A tryptophan on a strand of the target, a DinB family protein, stands out in this site, with a proline-containing loop beside it and aromatic and histidine side chains on nearby helices. The binder is an antibody Fv, followed here through a ranked series of variants. All structures and binding effects are computed estimates that only experiments could confirm.

Target sequence: MISYQVQSEKGFTDKIGELVCMLEHSRAVTITEVAELTQEELDECESGGNSIGMLLSHIAAIEYVHQVISFEHRDLTEEEMEEWGPALELGEKAQQKYHSLSIDEYLDVMEAIRDQTLELLKEKDDAWLYENREWPNGVSYNPYYLWFHVMEDEISHRGQIRSKLRAWNNKAAL

Starting design: VH: QITLKESGPTLVKPTQTLTLTCTFSGFSFVITDVFLSWIRQPPGKALEWLASIIWIEFDDYNPSLKSRLTVTKDTSKNQVVLTMTNMDPVDTATYYCARMDSRAFAYWGQGTLVTVSS VL: DIQMTQSPSSLSTSVGDRVTITCRASQDIDKYLAWYQQKPGKAPKLLIYDASTLQSGVASRFSGSGSGTDFTFTISSLQPEDVATYFCQQGGTTLPTFGQGTKLEIK

Structure prediction before any mutation:
């Protein structure tokens, strides 16, 4: 049962716990929408487009990148780019890599990354969310923005997944 | 080694849309600390910043030109694309792709001259 | 927009001379001032950022100073290969702007 109350999750400081609550809610909604998808539905891809499987892998890869950026303050290594680059960049390499997989294979990756996120967030306090950082042009941001953006990215791509499912279901009805 | 290279048409007619591509190598465009920019220089005149794009979703435009500019990325090809609508002879310039680090442009492409004339 | 005013607009001097170019910002830009060298038909080359920090691989005869609104670029001993146009650029705002340039020639 999905909860509609934003509350601080146990085991975290107050604001981090509320952030976790929102991250977990957004993920729970995503899971309910994709949990029964077949491989054929996951692989469906228009020329030059992104399949649902590619979008799920992208969501996981974006979360991984934000672990590296927010907790380790560094760029991805060459090995990390080789592993995650296809999902981050999408396109032909992603189409080749994220094909012929089950929904459980996609969800297992998302869960493994989320588990790492939760362990890392348990080590931080609310003050960490407000640490000042700068992009190369001097615009300020903080870890709180970065983790809000992870949620924002998932919600946006869930909208794309919904659109693809509607299109698939319309073709199947004809 | 970091490289940037501009490509696209060198001659454009007035009112046409310009599309330029910056192809890069030697760094990842997925990192929030990398800023790719388009900068132009009319013959004999000062440089003018046009637009910047970063991986996450931050793109920014010169306010005086914003209605005419679009910057997009093609991460599968390591490319950033500039589109500029309604070209005019005053837009004749060398167009550069550059990377910003520490509020300055440390890496530049060789530039491509775009001439706008009938 | 922050306007960048360079002085002089052109300069002719001798090999071995000290060269000084100034740049004034219309607003306080802290230390966020860069200097570039541009030779004809070439892209700009970053020499100095953060007012006084020398870019890697740039000769030590180039230096910069200043903060706030007034900045100075110096070549301690002019070399023949330093013939170029020099530009300042402010990074104190999200809208980077450039000086009009100083054309440096040898007598």
């Amino acid at each position: 049962m999905i909860s509609y109350q934003v509350q601080s999750e146990k085991g975290f400081t107050d604001k981090i716990g509320e952030l976790v609550c929102m991250l977990e809610h957004s993920r729970a909604v995503t899971i309910t929408e994709v949990a029964e998808l077949t491989q054929e539905e996951l692989d469906e891809c228009e020329s030059g487009g992104n399949s649902i499987g590619m979008l799920l892998s992208h969501i996981a890869a974006i979360e991984y990148v934000h672990q590296v950026i927010s907790f380790e303050h560094r760029d991805l290594t060459e090995e990390e780019m080789e592993e995650w680059g296809p999902a981050l960049e999408l396109g032909e390499k992603a189409q080749q890599k994220y094909h012929s997989l089950s929904i459980d294979e996609y969800l297992d990756v998302m869960e493994a990354i989320r588990d790492q996120t939760l362990e890392l967030l348990k080590e931080k306090d609310d003050a960490w969310l407000y640490e000042n950082r700068e992009w190369p042009n001097g615009v300020s941001y903080n870890p709180y923005y970065l983790w809000f953006h992870v949620m924002e990215d998932e919600i946006s791509h869930r909208g794309q997944i919904r659109s693809k499912l509607r299109a698939w279901n319309n073709k199947a009805a004809l | 080694q970091i490289t940037l290279k501009e490509s696209g048409p060198t001659l454009v007619k007035p009112t046409q849309t310009l599309t330029l591509t910056c192809t890069f190598s030697g760094f990842s465009f997925v990192i929030t600390d990398v800023f790719l920019s388009w900068i132009r220089q009319p013959p004999g005149k000062a440089l003018e910043w046009l637009a910047s794009i970063i991986w996450i979703e931050f793109d920014d435009y010169n306010p005086s030109l914003k209605s005419r500019l679009t910057v997009t990325k093609d991460t599968s090809k390591n490319q950033v694309v500039l589109t500029m609508t309604n070209m005019d002879p005053v837009d004749t310039a060398t167009y550069y792709c550059a990377r910003m680090d520490s509020r300055a442009f440390a890496y530049w492409g060789q530039g491509t001259l775009v001439t706008v004339s009938s | 927009d922050i306007q960048m005013t360079q002085s002089p607009s052109s300069l002719s001097t001798s090999v071995g001379d000290r060269v000084t170019i100034t740049c004034r910002a219309s607003q306080d830009i802290d230390k966020y001032l860069a200097w570039y060298q541009q030779k004809p038909g070439k892209a700009p080359k970053l020499l100095i950022y953060d007012a006084s920090t020398l870019q890697s691989g740039v000769a030590s005869r180039f230096s910069g100073s200043g903060s706030g609104t007034d900045f100075t670029f110096t070549i301690s001993s002019l070399q023949p290969e330093d013939v170029a146009t020099y530009f300042c650029q402010q990074g104190g705002t999200t809208l980077p702007t450039f000086g009009q340039g100083t054309k440096l020639e040898i007598k």

Numbering is sequential along each chain, not by an antibody scheme. The starting design is the first lead, and its modelled contacts involve no light-chain residues.

Step 1 changes heavy-chain W to D at position 55 and I to Q at position 56, and the variant ranks worse. In the current lead, these CDR-H2 residues rest against target L88 and H66, respectively. The variant cannot be placed reliably on the target, so the loss of hydrophobic surface is only a plausible cause. Neither mutation is kept.

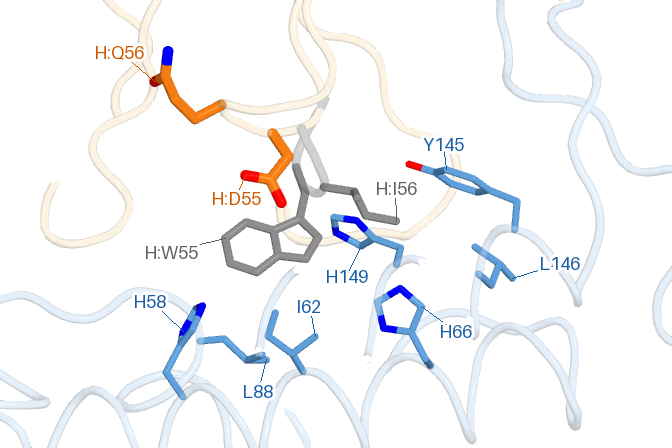
Heavy-chain W to D at position 55 and I to Q at position 56 are overlaid on the earlier pose near target I62, H66 and L88, with old side chains gray, new ones orange and target residues blue. Only one of the repeated predictions is pictured each time, with dashes for its possible hydrogen bonds; the discussion ignores those that don't recur across predictions.

Step 2, heavy-chain M to L at position 100, leaves predicted affinity about the same. Leucine covers target P136 and N137 as methionine does, and heavy-chain F35 picks up contact with target W135. Either nonpolar side chain seems to suit this loop, and methionine stays.

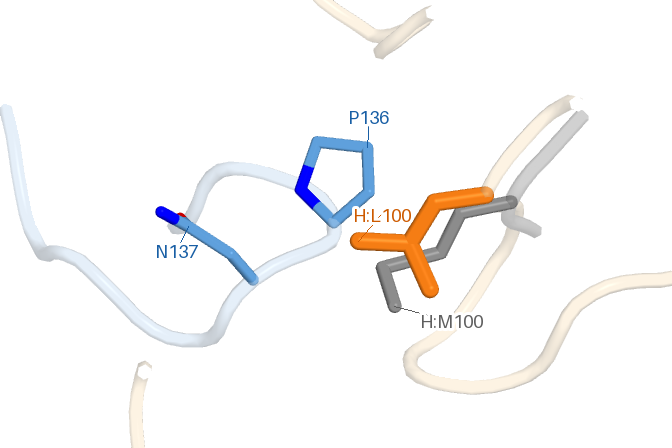
Heavy-chain M to L at position 100 is shown with target P136 and N137.

In step 3, heavy-chain F to I at position 35 and E to K at position 57 rank about level with the current lead. Isoleucine preserves the contacts with target P136 and N137. Glutamate only grazes target Y145 and H149, while lysine lies against W135 and Y145. The added packing brings no net gain, and the pair is set aside.

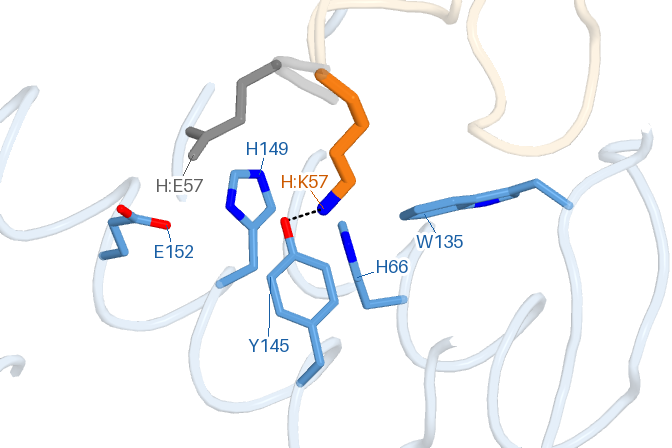
Heavy-chain E to K at position 57 appears among target H66, W135, Y145 and H149.

Step 4 pairs heavy-chain F to Y at position 35 with R to K at position 103, and predicted affinity is lower. The phenylalanine sits on target P136 and N137. The arginine, in CDR-H3, forms a salt bridge with target E134, shares a backbone hydrogen bond with P136 and touches G138. Both mutations are conservative, yet no dependable pose emerges to show what changes. Both are dropped.

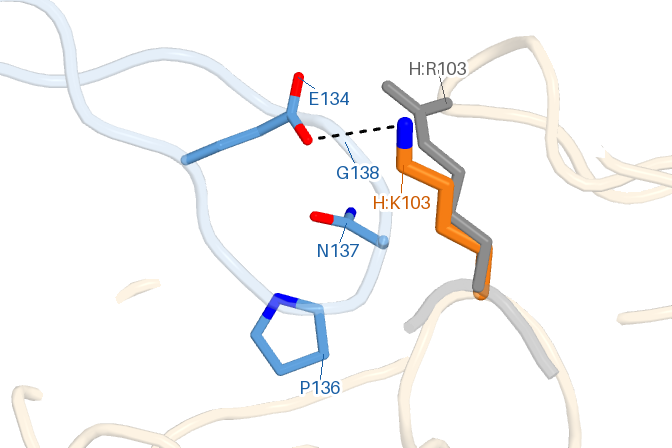
Heavy-chain R to K at position 103 is drawn beside target E134, P136, N137 and G138.

Step 5 introduces heavy-chain V to W at position 30 and I to Y at position 31, with little predicted effect on binding. The original residues touch target M81 and D75, respectively. Both aromatics make backbone hydrogen bonds to target D75 and reach L76 and M81, and the tyrosine also meets L88 and hydrogen-bonds to E89. Heavy-chain W55, however, trades target L88 for H66. More contacts need not mean a better design, and the current lead stands.

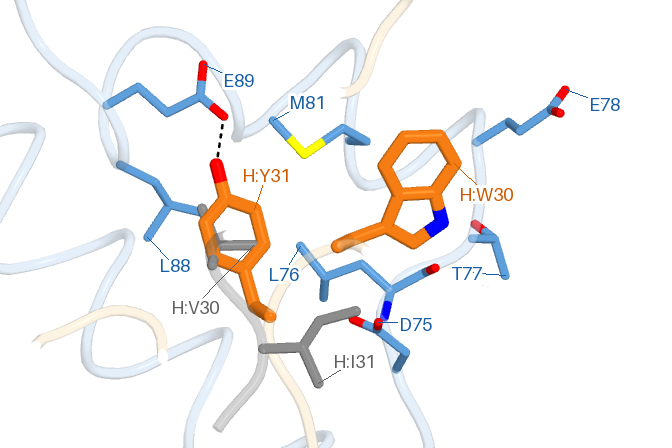
Heavy-chain V to W at position 30 and I to Y at position 31 are shown near target D75, L76, M81, L88 and E89.

Step 6, heavy-chain R to V at position 103, is predicted to impair binding severely. The variant has no trustworthy pose. A short, branched valine presumably cannot replace the reach and polarity of arginine along target E134 to G138, and arginine is retained.

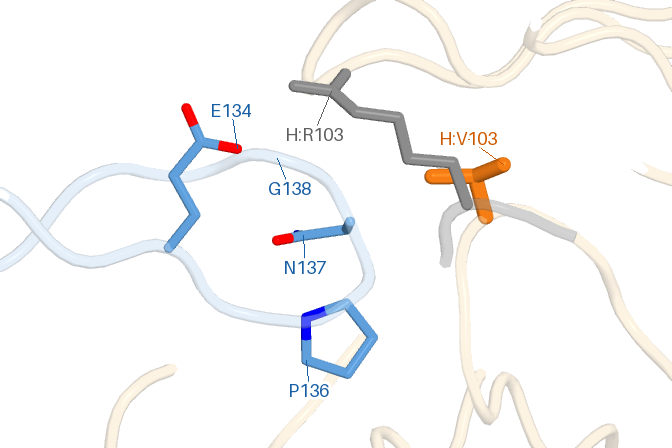
Target E134, P136, N137 and G138 accompany heavy-chain R to V at position 103.

With heavy-chain E to Y at position 57 in step 7, predicted affinity is much higher. Where glutamate merely brushes target Y145 and H149, tyrosine nestles among H66, W135, Y145, L146 and H149 and hydrogen-bonds to H66. A ring with a polar tip appears well matched to this largely aromatic pocket. This variant becomes the current lead.

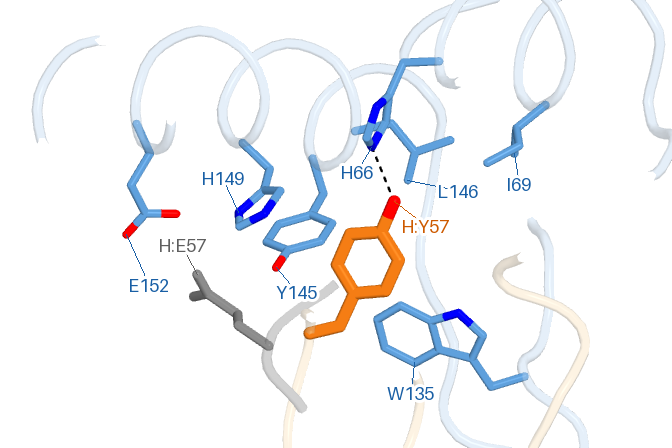
Heavy-chain E to Y at position 57 is shown with target H66, W135, Y145, L146 and H149.

Step 8 combines heavy-chain Y to A at position 57 with D to P at position 101 and ranks far worse. Alanine keeps only the contact with target W135, while residue 101 skims target P136 in either form. Emptying the pocket is the likelier cause, although proline could also strain CDR-H3. Neither mutation is carried forward.

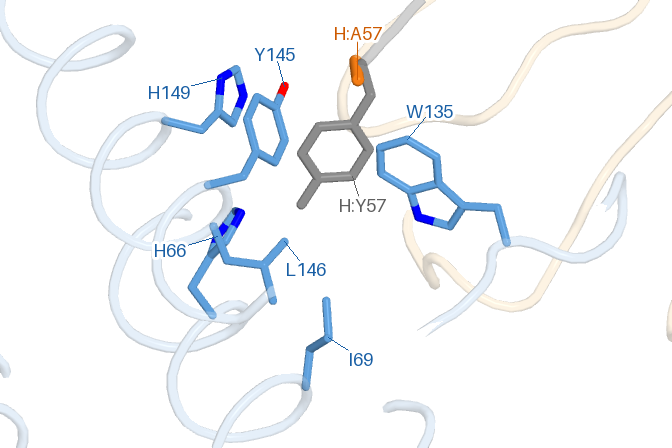
Heavy-chain Y to A at position 57 appears with target H66, W135, Y145, L146 and H149.

Step 9 changes heavy-chain Y to K at position 57, and predicted affinity is much lower. Lysine holds no stable contact with the target, so the ring's packing and hydrogen bond both disappear. Heavy-chain I56 also loses target H149, though heavy-chain R103 gains target G138. Length alone seems no substitute for the ring, and tyrosine stays.

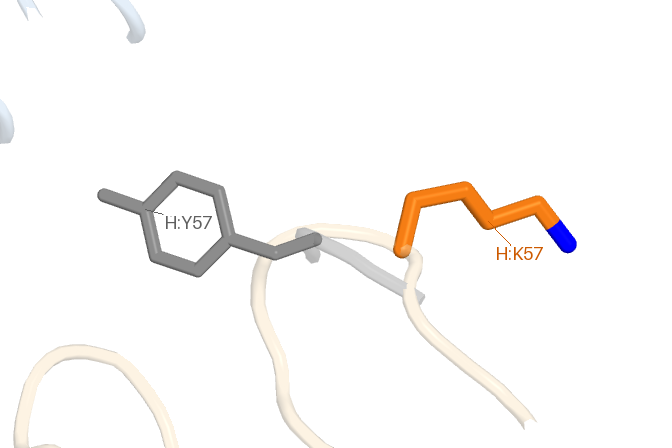
Heavy-chain Y to K at position 57 is shown with the old binder overlaid on the new pose and no target residue near enough to draw.

In step 10, heavy-chain I to H at position 31 and I to P at position 56 leave the ranking essentially unchanged. Histidine keeps target D75 but gives up L76, and proline replaces packing against target H149 with glancing contact at I62 and H149. Neither isoleucine looks essential, but the current lead is not displaced.

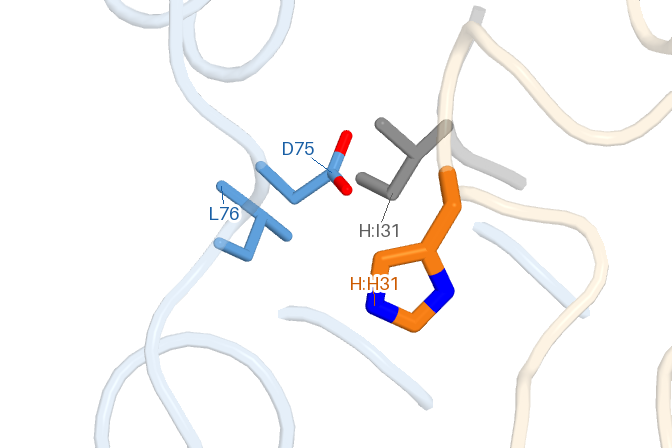
Heavy-chain I to H at position 31 is drawn next to target D75 and L76.

Step 11, heavy-chain F to L at position 35 with I to N at position 56, is predicted to improve binding. Leucine meets target P136 and N137 as phenylalanine does. Asparagine exchanges packing against target H149 for light contact with I62, H149 and D153, and heavy-chain T32 gains a backbone hydrogen bond to target W135. That bond may help, but the contacts do not reveal which mutation matters. Both enter the current lead.

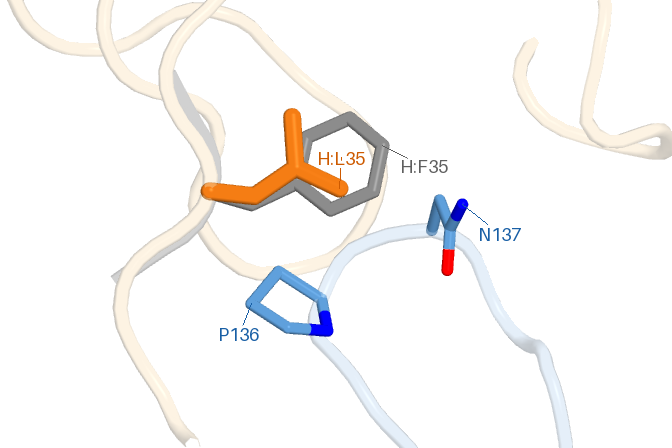
Heavy-chain F to L at position 35 is shown beside target P136 and N137.

Step 12 makes heavy-chain V to P at position 30 and D to E at position 101, and predicted affinity holds about steady. Proline retains target M81 but loses L88, and residue 101 remains at the fringe of target P136. Heavy-chain R103 loses its salt bridge to target E134, which suggests that this bridge alone does not explain the value of arginine. The pair is not adopted.

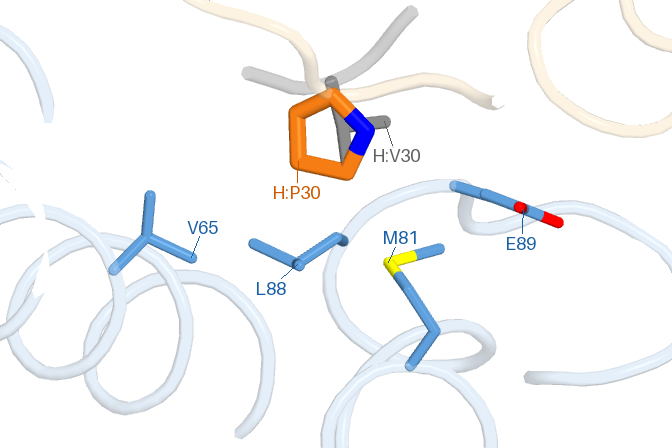
Heavy-chain V to P at position 30 appears near target V65, M81, L88 and E89.

Heavy-chain F to W at position 58, in step 13, ranks about the same. Either ring leans on target W135, and the larger one finds no additional partner. Phenylalanine remains.

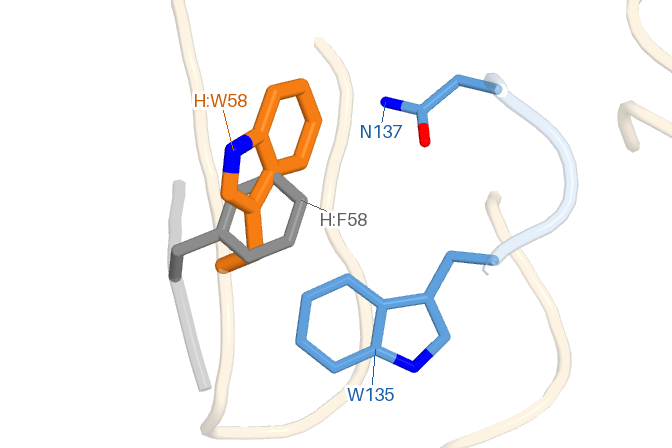
Heavy-chain F to W at position 58 is drawn with target W135 and N137.

Step 14 changes heavy-chain Y to V at position 57 and R to D at position 103, and the variant ranks far worse. No reliable pose is available. Valine probably underfills the pocket, and aspartate may be repelled by target E134, the arginine's salt-bridge partner. Their shares cannot be separated, and both are discarded.

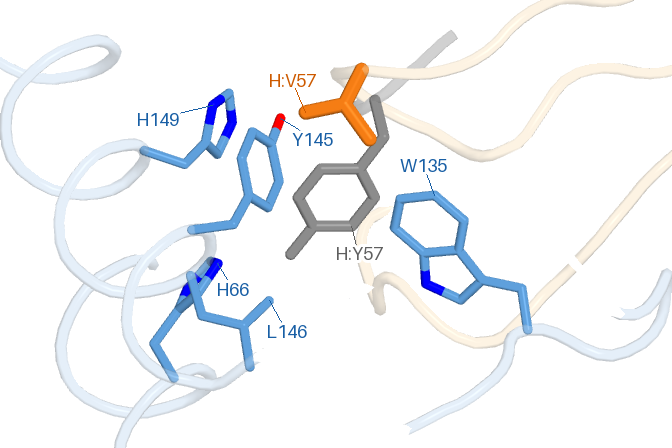
Heavy-chain Y to V at position 57 is shown among target H66, W135, Y145, L146 and H149.

Step 15 brings heavy-chain S to Y at position 28 and I to S at position 31, and predicted affinity is much higher. The old serine scarcely reaches target M81, whereas tyrosine lies against it and hydrogen-bonds to E78. The new serine replaces nonpolar contact with target D75 by a hydrogen bond. Heavy-chain T32 loses its backbone bond to target W135 but gains target Y141, while heavy-chain W55 and Y57 regain packing against target L88 and H66, respectively. Offering hydroxyls to acidic side chains plausibly helps, though the credit belongs to the pair. Both are kept.

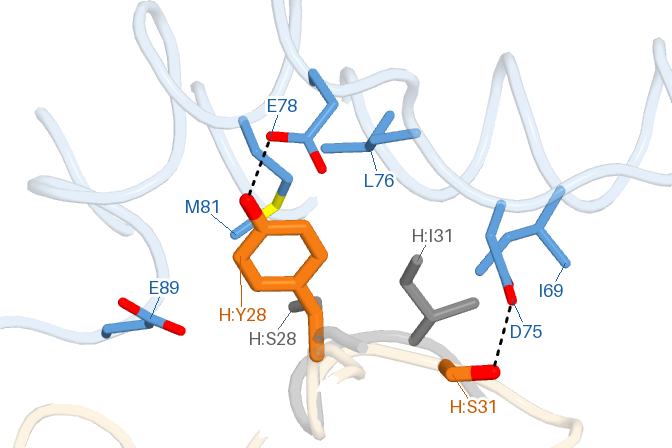
Heavy-chain S to Y at position 28 and I to S at position 31 appear with target D75, E78 and M81.

The best design overall is the step 15 variant, which carries heavy-chain Y28, S31, L35, N56 and Y57. It ranks far better than the start, and its interface is predicted with confidence.

Final design: VH: QITLKESGPTLVKPTQTLTLTCTFSGFYFVSTDVLLSWIRQPPGKALEWLASIIWNYFDDYNPSLKSRLTVTKDTSKNQVVLTMTNMDPVDTATYYCARMDSRAFAYWGQGTLVTVSS VL: DIQMTQSPSSLSTSVGDRVTITCRASQDIDKYLAWYQQKPGKAPKLLIYDASTLQSGVASRFSGSGSGTDFTFTISSLQPEDVATYFCQQGGTTLPTFGQGTKLEIK

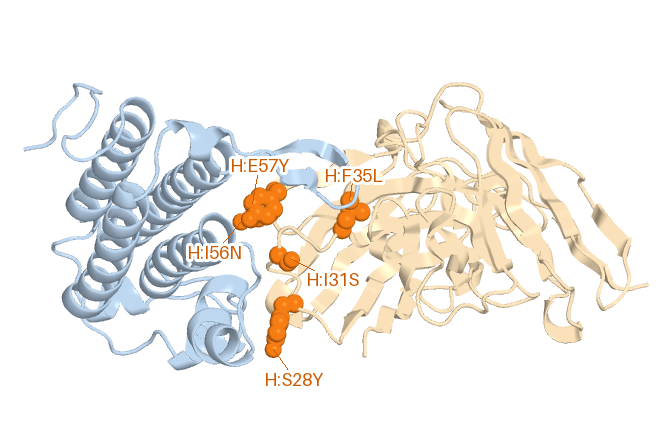
The final complex shows the target in pale blue and the binder in pale orange, with side chains that differ from the start as orange spheres.

The predictions favor a heavy-chain interface anchored by tyrosine at position 57, in the pocket of target H66, W135, Y145, L146 and H149, and by arginine at position 103, beside target E134 and P136. Single mutations support both. As pairs, heavy-chain Y28 and S31 are favored opposite target E78 and D75, and heavy-chain L35 and N56 opposite target P136 and H149, with the asparagine hydrogen-bonding to that histidine in the final model.

Around these, heavy-chain position 58 accepts F or W against target W135, and position 100 accepts M or L against target P136 and N137. Heavy-chain W55 covers target I62, V65, H66 and L88, though it is never mutated alone. The predictions argue against small or charged residues at heavy-chain position 57, replacing the arginine at 103, and making 55 and 56 polar together, and they show no reward for extra aromatic bulk at 30 and 31.